Side-chain swaps in a minibinder against CheW

The site on the chemotaxis protein CheW from Alphaproteobacteria posed a problem of mixed chemistry. Its strands and loops presented valine, isoleucine and proline beside arginine and glycine, so a binder had to cover nonpolar surface while accommodating charges and backbone polar groups. All structures and outcomes described here were computed, and none was measured.

Target sequence: MTRDILSDSAIDVLTLGIGGEIFAIEAADVREILDLVPITAVPGARSFVGGVVNVRGRIVPLADLRVQFGMAVTAPTPDTRIIVLELDLEGEPTPVGILADRVFEVTQIVPASLEAAPRIGIRWRPEFIRGIGMRGDDLLILPNLSQILH

Starting binder, 94 residues: SLEKRKKALEKVKKETQKELDKFAKEEGGEEFKKFAEIIFEQYRKNLYNAPASEFEDIYKTFVKALKIIALTEKELEFFKKHLFKTYEAMVAVQ

This is the structural model for those sequences.
């Protein structure tokens, strides 16, 4: 079930800095925000899911959206956060963590106001983007996380 | 009892480690072996500390997480086999 199909009104999104861009994730999908913790790396360079983290005894796969969006991967800073999401993947609620360079705030968007991504570079696959919004002068990228994560 | 859980987990840990050493030599390599040792240790710790009613959910949650990461088919099947064997060992001592 996608929340944007069922909503006639604004939805809350958490805004994140990733790779010099501002991304917006539905707040309803966010379960917790963690400081960076030790990451158990996945073997080899075969995956944008570069590792797992332990959250209260359970492993949570950690996705680096910078890899999928062809961005530079820079070292973490004290602002780096892990955003633990619960996503509907193949009909099953699935915890997934994403790395954020920083967390901004919760704001509202109206899904009907989103535009296609006509000005994003060729390396940005259209299926990875639900839409483009605005916050003041800044673009907000709403990723299609299920497509990014398969 | 917790002592029965500990003994069951130590037995299956030894069995799993023997198979992991063999798998790493033949297929997955040292990097996979280090990853697997960490994952199995976290899994065993989670099972040891959990009520029996949670064992199946713990197993399913670990399998779900491992499916998302980009393991080879053989690596994923190795995990599924030994996570399940460990789950069975815990159920058997309840």
């Amino acid at each position: 079930m996608t929340r944007d199909i069922l909503s006639d009104s604004a939805i809350d999104v958490l805004t994140l800095g990733i790779g010099g861009e501002i991304f917006a994730i539905e707040a309803a999908d966010v379960r917790e925000i963690l400081d960076l913790v030790p990451i158990t790396a996945v073997p080899g360079a075969r995956s944008f899911v570069g590792g797992v983290v332990n959250v209260r005894g359970r492993i949570v796969p950690l996705a680096d959206l910078r890899v999928q969006f062809g961005m530079a991967v820079t070292a973490p800073t004290p602002d780096t956060r892990i955003i633990v999401l619960e996503l509907d993947l193949e009909g099953e609620p699935t915890p997934v963590g994403i790395l954020a360079d920083r967390v901004f705030e919760v704001t509202q968007i109206v899904p009907a106001s989103l535009e296609a991504a006509p000005r994003i570079g060729i390396r940005w696959r259209p299926e990875f983007i639900r839409g483009i919004g605005m916050r003041g002068d800044d673009l907000l990228i709403l990723p299609n996380l299920s497509q990014i994560l398969h | 009892s917790l002592e029965k859980r500990k003994k069951a987990l130590e037995k299956v840990k030894k069995e799993t480690q023997k198979e992991l050493d063999k798998f790493a030599k033949e297929e997955g390599g040292e990097e996979f072996k280090k990853f697997a040792e960490i994952i199995f240790e976290q899994y065993r710790k989670n099972l040891y500390n959990a009520p029996a009613s949670e064992f199946e959910d713990i197993y399913k949650t670990f399998v779900k997480a491992l499916k998302i990461i980009a393991l080879t088919e053989k690596e994923l099947e190795f995990f599924k086999k030994h996570l399940f064997k460990t789950y069975e060992a815990m159920v058997a001592v309840q």

In the starting model, binder helix 2 laid Phe35 against target Thr40, Val42 and Pro43. Binder helix 3 covered target Ile59, Pro61 and Leu89 with Phe62, Ala65 and Ile68, while its Glu54 and Asp57 formed salt bridges with target Arg58. Each round applied swaps to the best binder so far, called the template, and only an improvement was carried forward.

(1) The swaps p.Ala65Phe/p.Ala70Glu were predicted to make a far looser binder than the template. Binder Ala65 had rested on target Ile59 and Pro61, and binder Ala70 on target Arg46. The variant could not be placed reliably on CheW. A phenyl ring may have been too large for the space around a methyl group, although neither swap was tested alone.

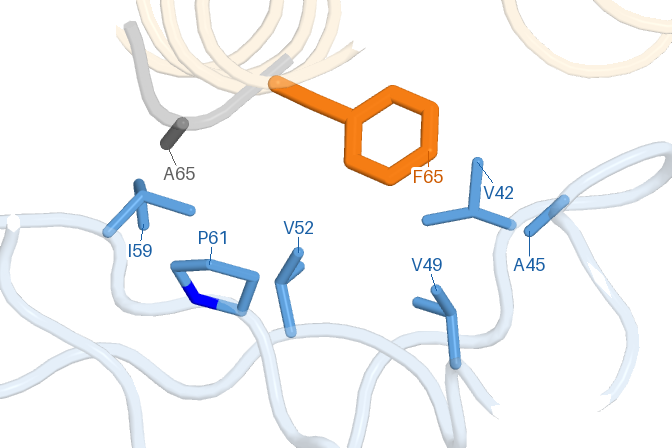
The p.Ala65Phe swap near target Val52, Ile59 and Pro61, with the old side chain in gray, the new one in orange and target residues in blue. Here and below, any dashes link polar atoms that lie close in one sampled model; the discussion ignores those that don't recur across predictions.

(2) Carrying p.Phe32Asn/p.Ala65Glu, the binder formed a far weaker modelled interaction than the template. Binder Phe32 had only grazed target Pro43, whereas binder Ala65 had sat directly on target Ile59 and Pro61. No dependable complex emerged. Burying a carboxylate against that nonpolar pair would be costly, but losing the aromatic side chain on helix 2 could also have contributed.

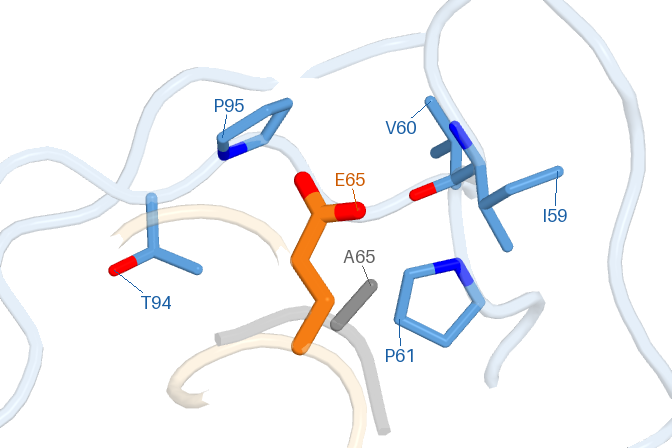
The p.Ala65Glu swap beside target Ile59, Val60 and Pro61.

(3) The p.Lys64Tyr/p.Ala70Ser form was expected to grip the target less tightly. Binder Lys64 had lain against target Glu92 and hydrogen-bonded to the backbone of target Pro93, while binder Ala70 had met target Arg46. The new binding arrangement was uncertain. A flexible, positive lysine plausibly suited this acidic spot better than tyrosine, though the serine's share remained unknown.

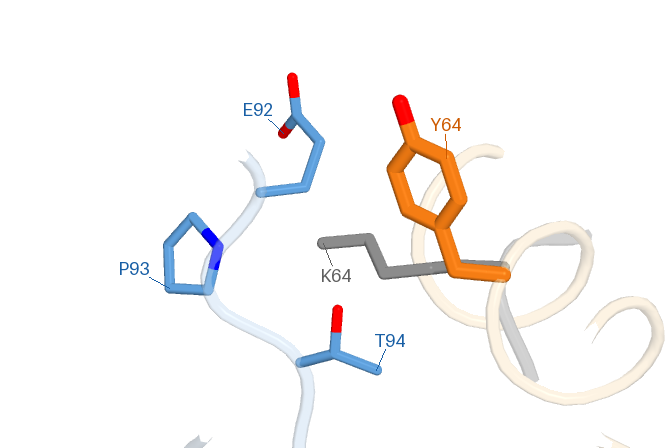
The p.Lys64Tyr swap with target Glu92, Pro93 and Thr94.

(4) In this model, p.Phe35Leu appeared to leave the binder far worse at binding the target. The binder's phenyl ring had spanned target Thr40, Val42 and Pro43, and the leucine variant gave no trustworthy docked structure. Leucine is also nonpolar, which suggested that this particular template depended on the ring's reach or flat face.

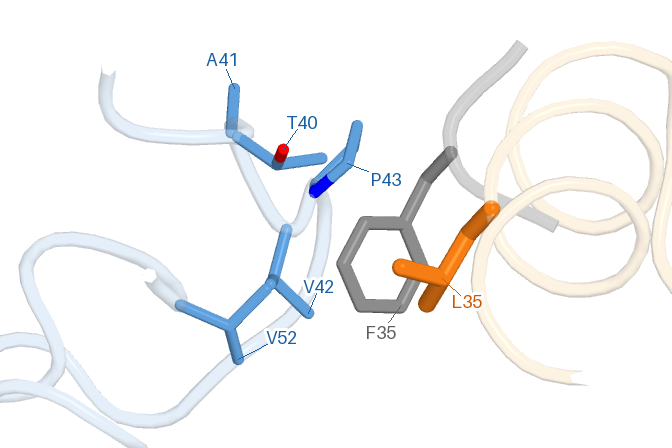
The p.Phe35Leu swap against target Thr40, Val42 and Pro43.

(5) The pair p.Phe35Asn/p.Ile39Ala was computed to make the binder much looser than the template. It replaced both the ring lying on target Thr40, Val42 and Pro43 and the isoleucine touching target Ile59. The new contacts could not be assigned with confidence. A polar amide and a short methyl group probably offered too little nonpolar surface, and the starting design remained the template.

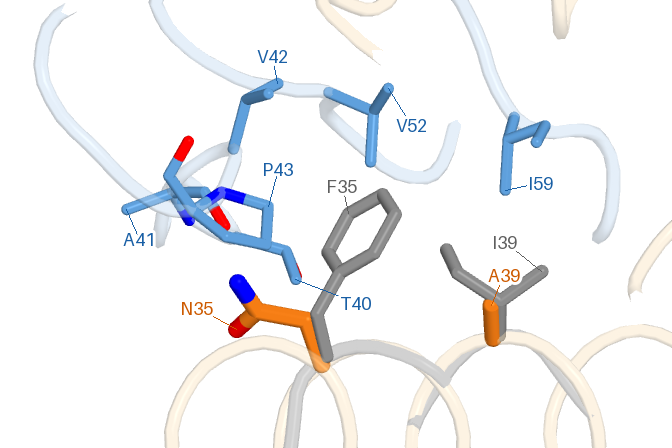
The p.Phe35Asn/p.Ile39Ala variant laid onto the earlier design's pose, with target Thr40, Val42, Pro43 and Ile59.

(6) With p.Leu71Lys, the predicted interaction was far stronger than the template's. Leu71, in a binder loop, had made no lasting target contact, but lysine lay along target Gly44, Ala45 and Arg46. Its methylene chain may have covered this loop while its amine stayed solvated. Elsewhere, binder Glu31 and Phe35 gained target Gly44, and binder Ile58 gained target Arg58. Binder Phe35 and Ile38 left target Thr40, and binder Ile39 drew back from target Ile59. This variant became the template.

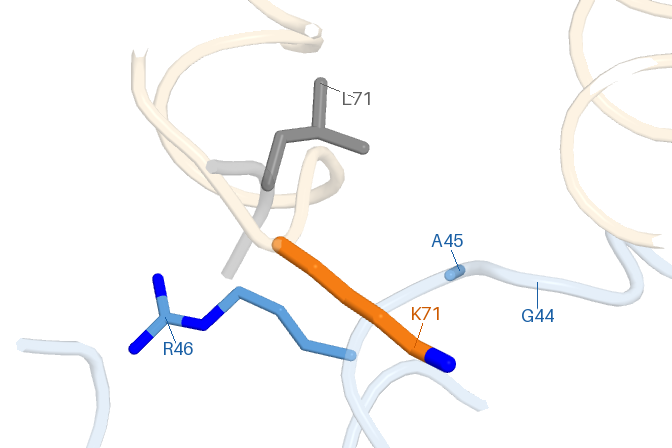
The p.Leu71Lys swap with target Gly44, Ala45 and Arg46, the old binder laid onto the new pose.

(7) The p.Ile68Trp form gripped the target far less tightly in the model. Binder Ile68 had nestled against target Phe48, Pro61 and Leu89, with its backbone hydrogen-bonded to target Arg46. Tryptophan kept these contacts, added target Val49, Ala63, Val96 and Leu149, and hydrogen-bonded to the backbone of the last. Other contacts shifted in both directions, with binder Phe35 losing target Gly44 and binder Ile69 losing target Ala45. The bulky indole may have gained its reach at the expense of the surrounding fit.

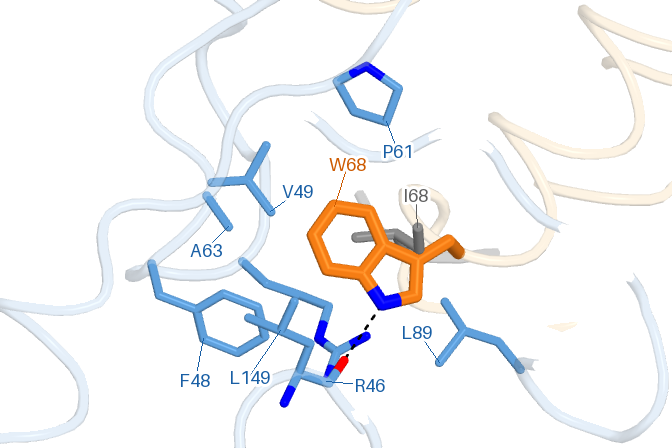
The p.Ile68Trp swap among target Phe48, Pro61, Leu89 and Leu149.

(8) By prediction, p.Ala65Phe/p.Ile68Leu left the binder much worse at binding CheW. Both original binder residues had touched target Pro61, and the variant found no well-defined position on the target. Crowding by phenylalanine would be consistent with round 1, although leucine's different branching could also have disturbed the fit against target Phe48 and Leu89.

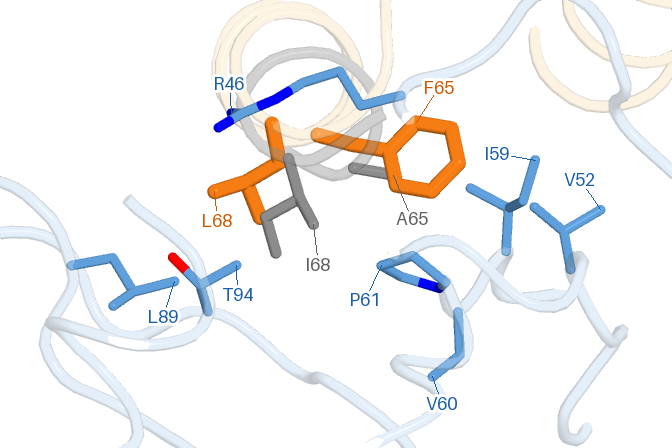
The p.Ala65Phe/p.Ile68Leu swaps near target Ile59, Pro61 and Leu89.

(9) The swap p.Ile68Met was predicted to give a looser binder than the template. Methionine preserved the backbone hydrogen bond to target Arg46 and the packing against target Phe48 and Pro61, but exchanged target Leu89 for Ala63, Val96 and Leu149. Binder Asn46 also gained a hydrogen bond to target Asn54. As with tryptophan, longer reach did not help, which suggested that isoleucine's compact, branched shape mattered.

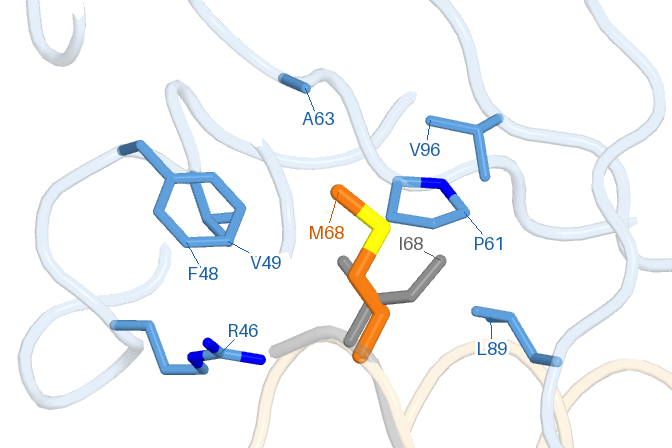
The p.Ile68Met swap among target Phe48, Pro61, Ala63, Leu89 and Val96.

(10) Carrying p.Ile39Glu/p.Ala65Ser, the binder had a far weaker computed interaction than the template. Binder Ile39 had only brushed target Val42 and Ile59, and binder Ala65 had rested on target Pro61. The resulting complex was too uncertain to interpret. Both swaps brought polar groups toward nonpolar surface, where the cost of shedding water may have gone unrepaid.

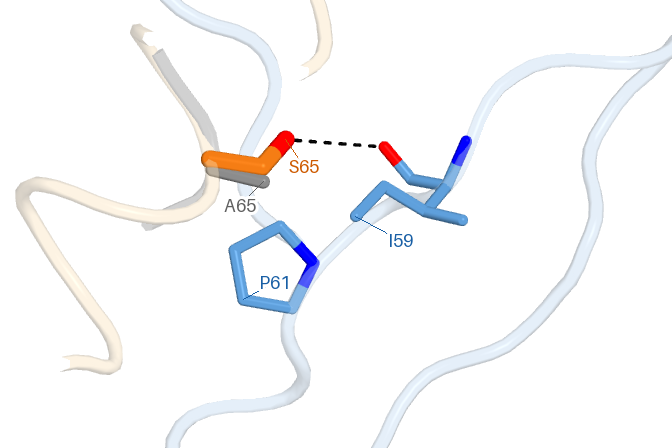
The p.Ala65Ser swap beside target Ile59 and Pro61.

(11) The p.Gln42Leu/p.Lys71Ile form was expected to hold the target far less tightly. Binder Ile71 kept none of lysine's steady contacts with target Gly44, Ala45 and Arg46, and binder Phe35 also lost target Gly44. Binder position 42 was marginal to the interface before and after. Given round 6, losing the lysine was the likelier cause, though this round did not separate the swaps.

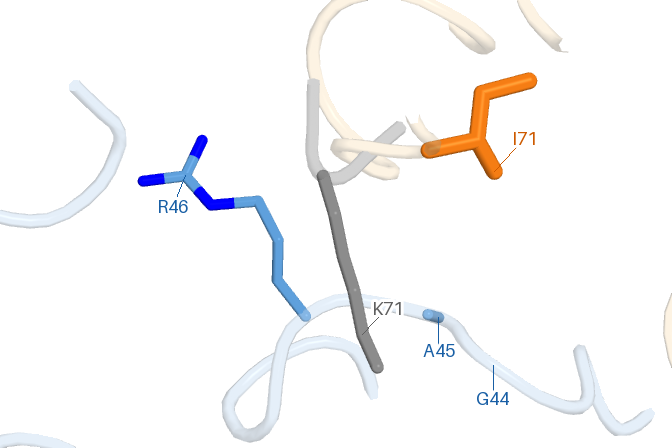
The p.Lys71Ile swap with target Gly44, Ala45 and Arg46.

(12) In this model, p.Ile38Thr appeared to leave binding no better or worse. Binder Ile38 had leaned on target Pro43, whereas threonine only skimmed target Thr40 and Ala41. Binder Lys64 also lost its contact with target Glu92. These contacts therefore seemed dispensable, but without a gain the template kept its isoleucine.

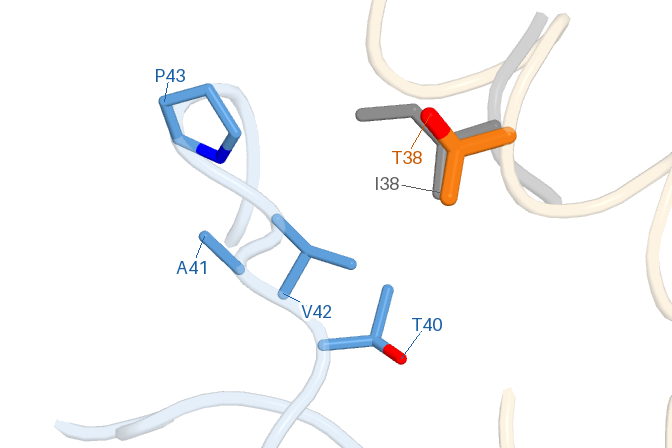
The p.Ile38Thr swap near target Thr40, Ala41 and Pro43.

(13) The swaps p.Glu31Asn/p.Thr61Met made for a looser predicted binder than the template. Binder Asn31 kept target Pro43 but lost target Gly44, as did binder Phe35 in the case of the glycine. Binder Met61 added target Ile59 to threonine's contact with target Arg58, while binder Glu54 and Asp57 lost their salt bridges to that arginine. Either a disturbed arginine or poorer coverage of the target loop could have explained the decline.

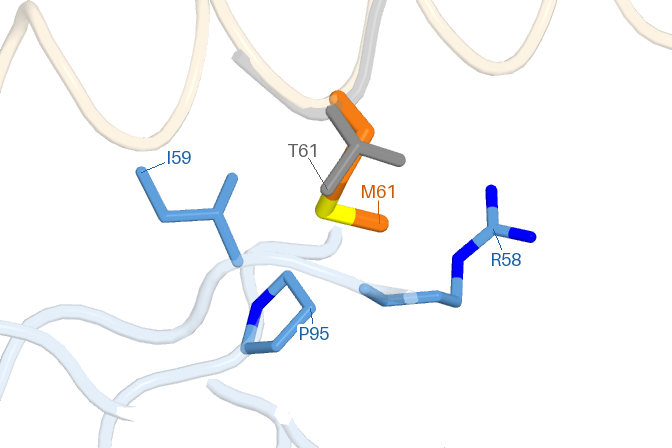
The p.Thr61Met swap with target Arg58, Ile59 and Pro95.

(14) Carrying p.Phe35Leu/p.Gln42Leu, the binder formed a stronger modelled interaction than the template. Binder Leu35 retained target Val42 and Gly44 and added Ala45, while binder Leu42, like the glutamine, only grazed target Thr40, Val52 and Ile59. Binder Glu31 lost target Pro43, and binder Ile69 lost target Val49. The same leucine at binder position 35 had been very damaging in round 4, so its effect apparently depended on binder Lys71, Leu42 or both. The two swaps entered the template together.

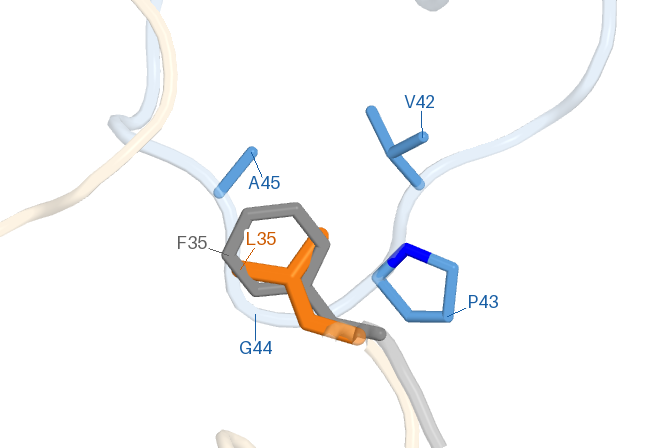
The p.Phe35Leu swap against target Val42, Pro43, Gly44 and Ala45.

(15) The p.Phe62Tyr/p.Ile68Tyr form was computed to grip less tightly than the new template. Binder position 62 stayed on target Ile59. Binder Tyr68 kept target Pro61 and Leu89 and reached Thr94, Val96 and Leu149, but gave up target Phe48 and the backbone hydrogen bond to target Arg46. Those losses offered a plausible explanation, although the added hydroxyl at binder position 62 may also have carried a cost.

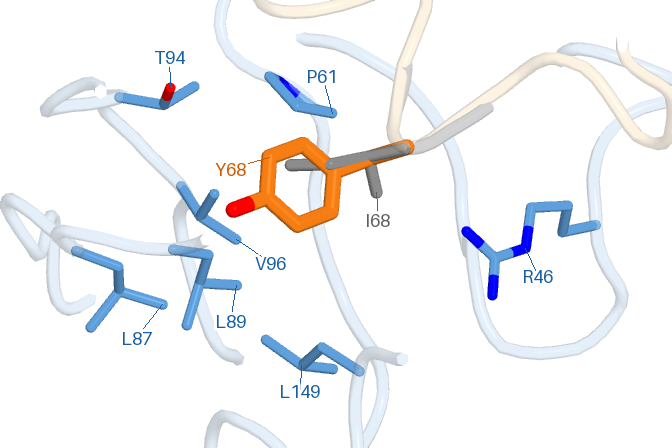
The p.Ile68Tyr swap among target Arg46, Pro61, Leu89, Thr94 and Val96.

(16) In the model, p.Leu35Tyr/p.Ile68Val left the binder worse at binding the target. Binder Tyr35 added target Pro43 as binder Ile38 lost it. Binder Val68 kept its backbone hydrogen bond and its contact with target Pro61, but no longer reached target Phe48 or Leu89. Valine may have been too short for this patch, though its effect was not separated from the tyrosine's.

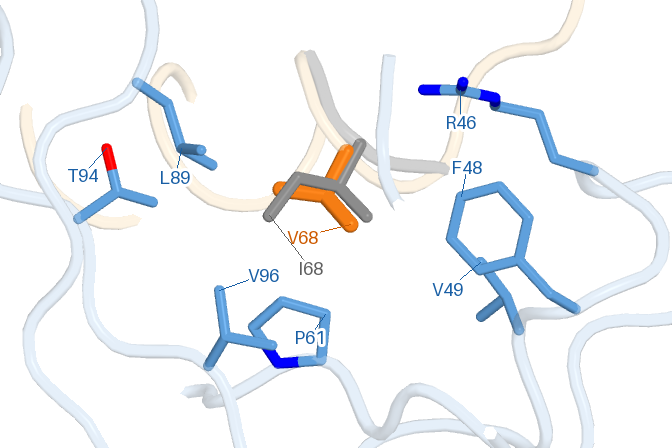
The p.Ile68Val swap near target Phe48, Pro61 and Leu89.

(17) The swap p.Gln94Glu was predicted to make the binder neither tighter nor looser. Neither glutamine nor glutamate at the binder's C-terminus made persistent contact with CheW, so the added charge presumably lay too far from the interface to matter. The swap was not retained.

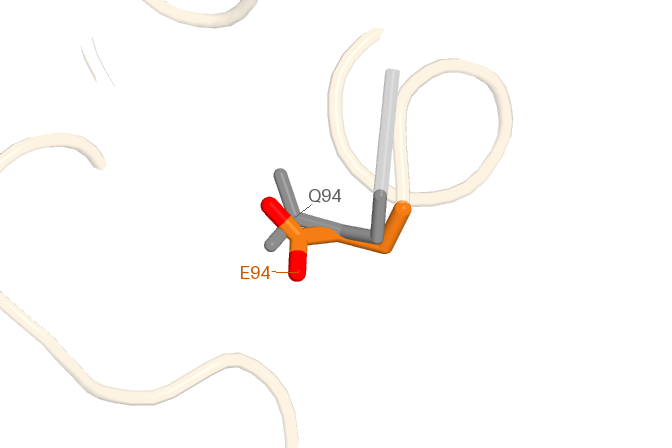
The p.Gln94Glu swap, with no target residue close enough to be drawn.

(18) With p.Leu35Gln/p.Ala65Phe, the expected interaction was far weaker than the template's. Binder Leu35 had covered target Val42, Gly44 and Ala45, and binder Ala65 had met target Pro61. No reliable binding geometry was obtained. Added polarity at the first position and added bulk at the second could each have spoiled close nonpolar packing.

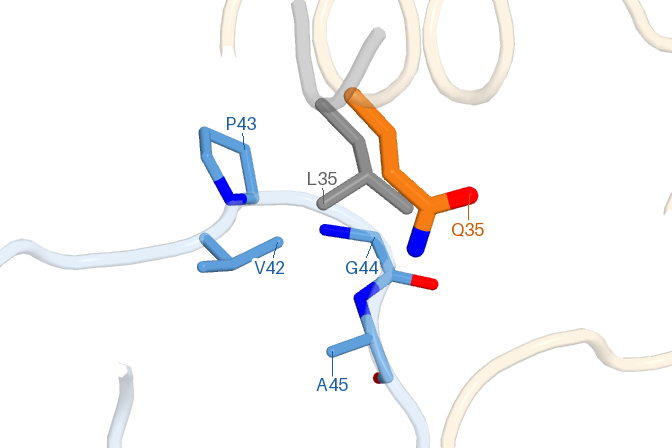
The p.Leu35Gln swap beside target Val42, Pro43, Gly44 and Ala45.

The best design overall was that of round 14, which carried p.Phe35Leu/p.Gln42Leu/p.Leu71Lys. It was predicted to bind far better than the starting design, and its interface was modelled with confidence.

Final binder sequence: SLEKRKKALEKVKKETQKELDKFAKEEGGEEFKKLAEIIFELYRKNLYNAPASEFEDIYKTFVKALKIIAKTEKELEFFKKHLFKTYEAMVAVQ

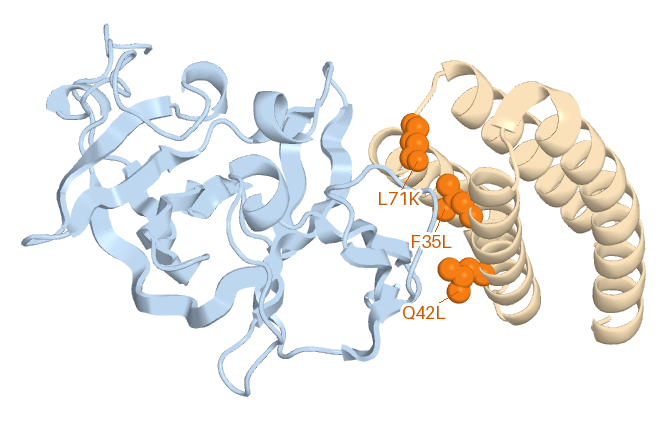
The whole final complex, with the target in pale blue, the binder in pale orange and side chains that differ from the start as orange spheres.

The predictions favored a binder that closely covered the target loop from Val42 to Arg46. Lysine at binder position 71 gave the clearest benefit, reaching this loop where leucine and isoleucine did not. Binder position 35 did best with a nonpolar side chain: phenylalanine in the starting context, and leucine alongside binder Lys71 and Leu42. Binder Glu31 also met the loop, and the backbones of binder Ile68 and Ile69 hydrogen-bonded to target Arg46.

Around target Pro61, the models favored a small alanine at binder position 65 and a medium-sized, branched isoleucine at 68. Binder Thr61, Phe62 and Lys64 supported them by engaging target Arg58, Ile59 and the Pro93 backbone, respectively. The changes to avoid were tryptophan or methionine at binder position 68 and, on the evidence of paired swaps only, bulk or polarity at 65 and amides at 35. Binder positions 38 and 94 tolerated the swaps tried. Overall, predicted binding seemed to depend more on side chains that fitted the surface than on side chains that touched more of it.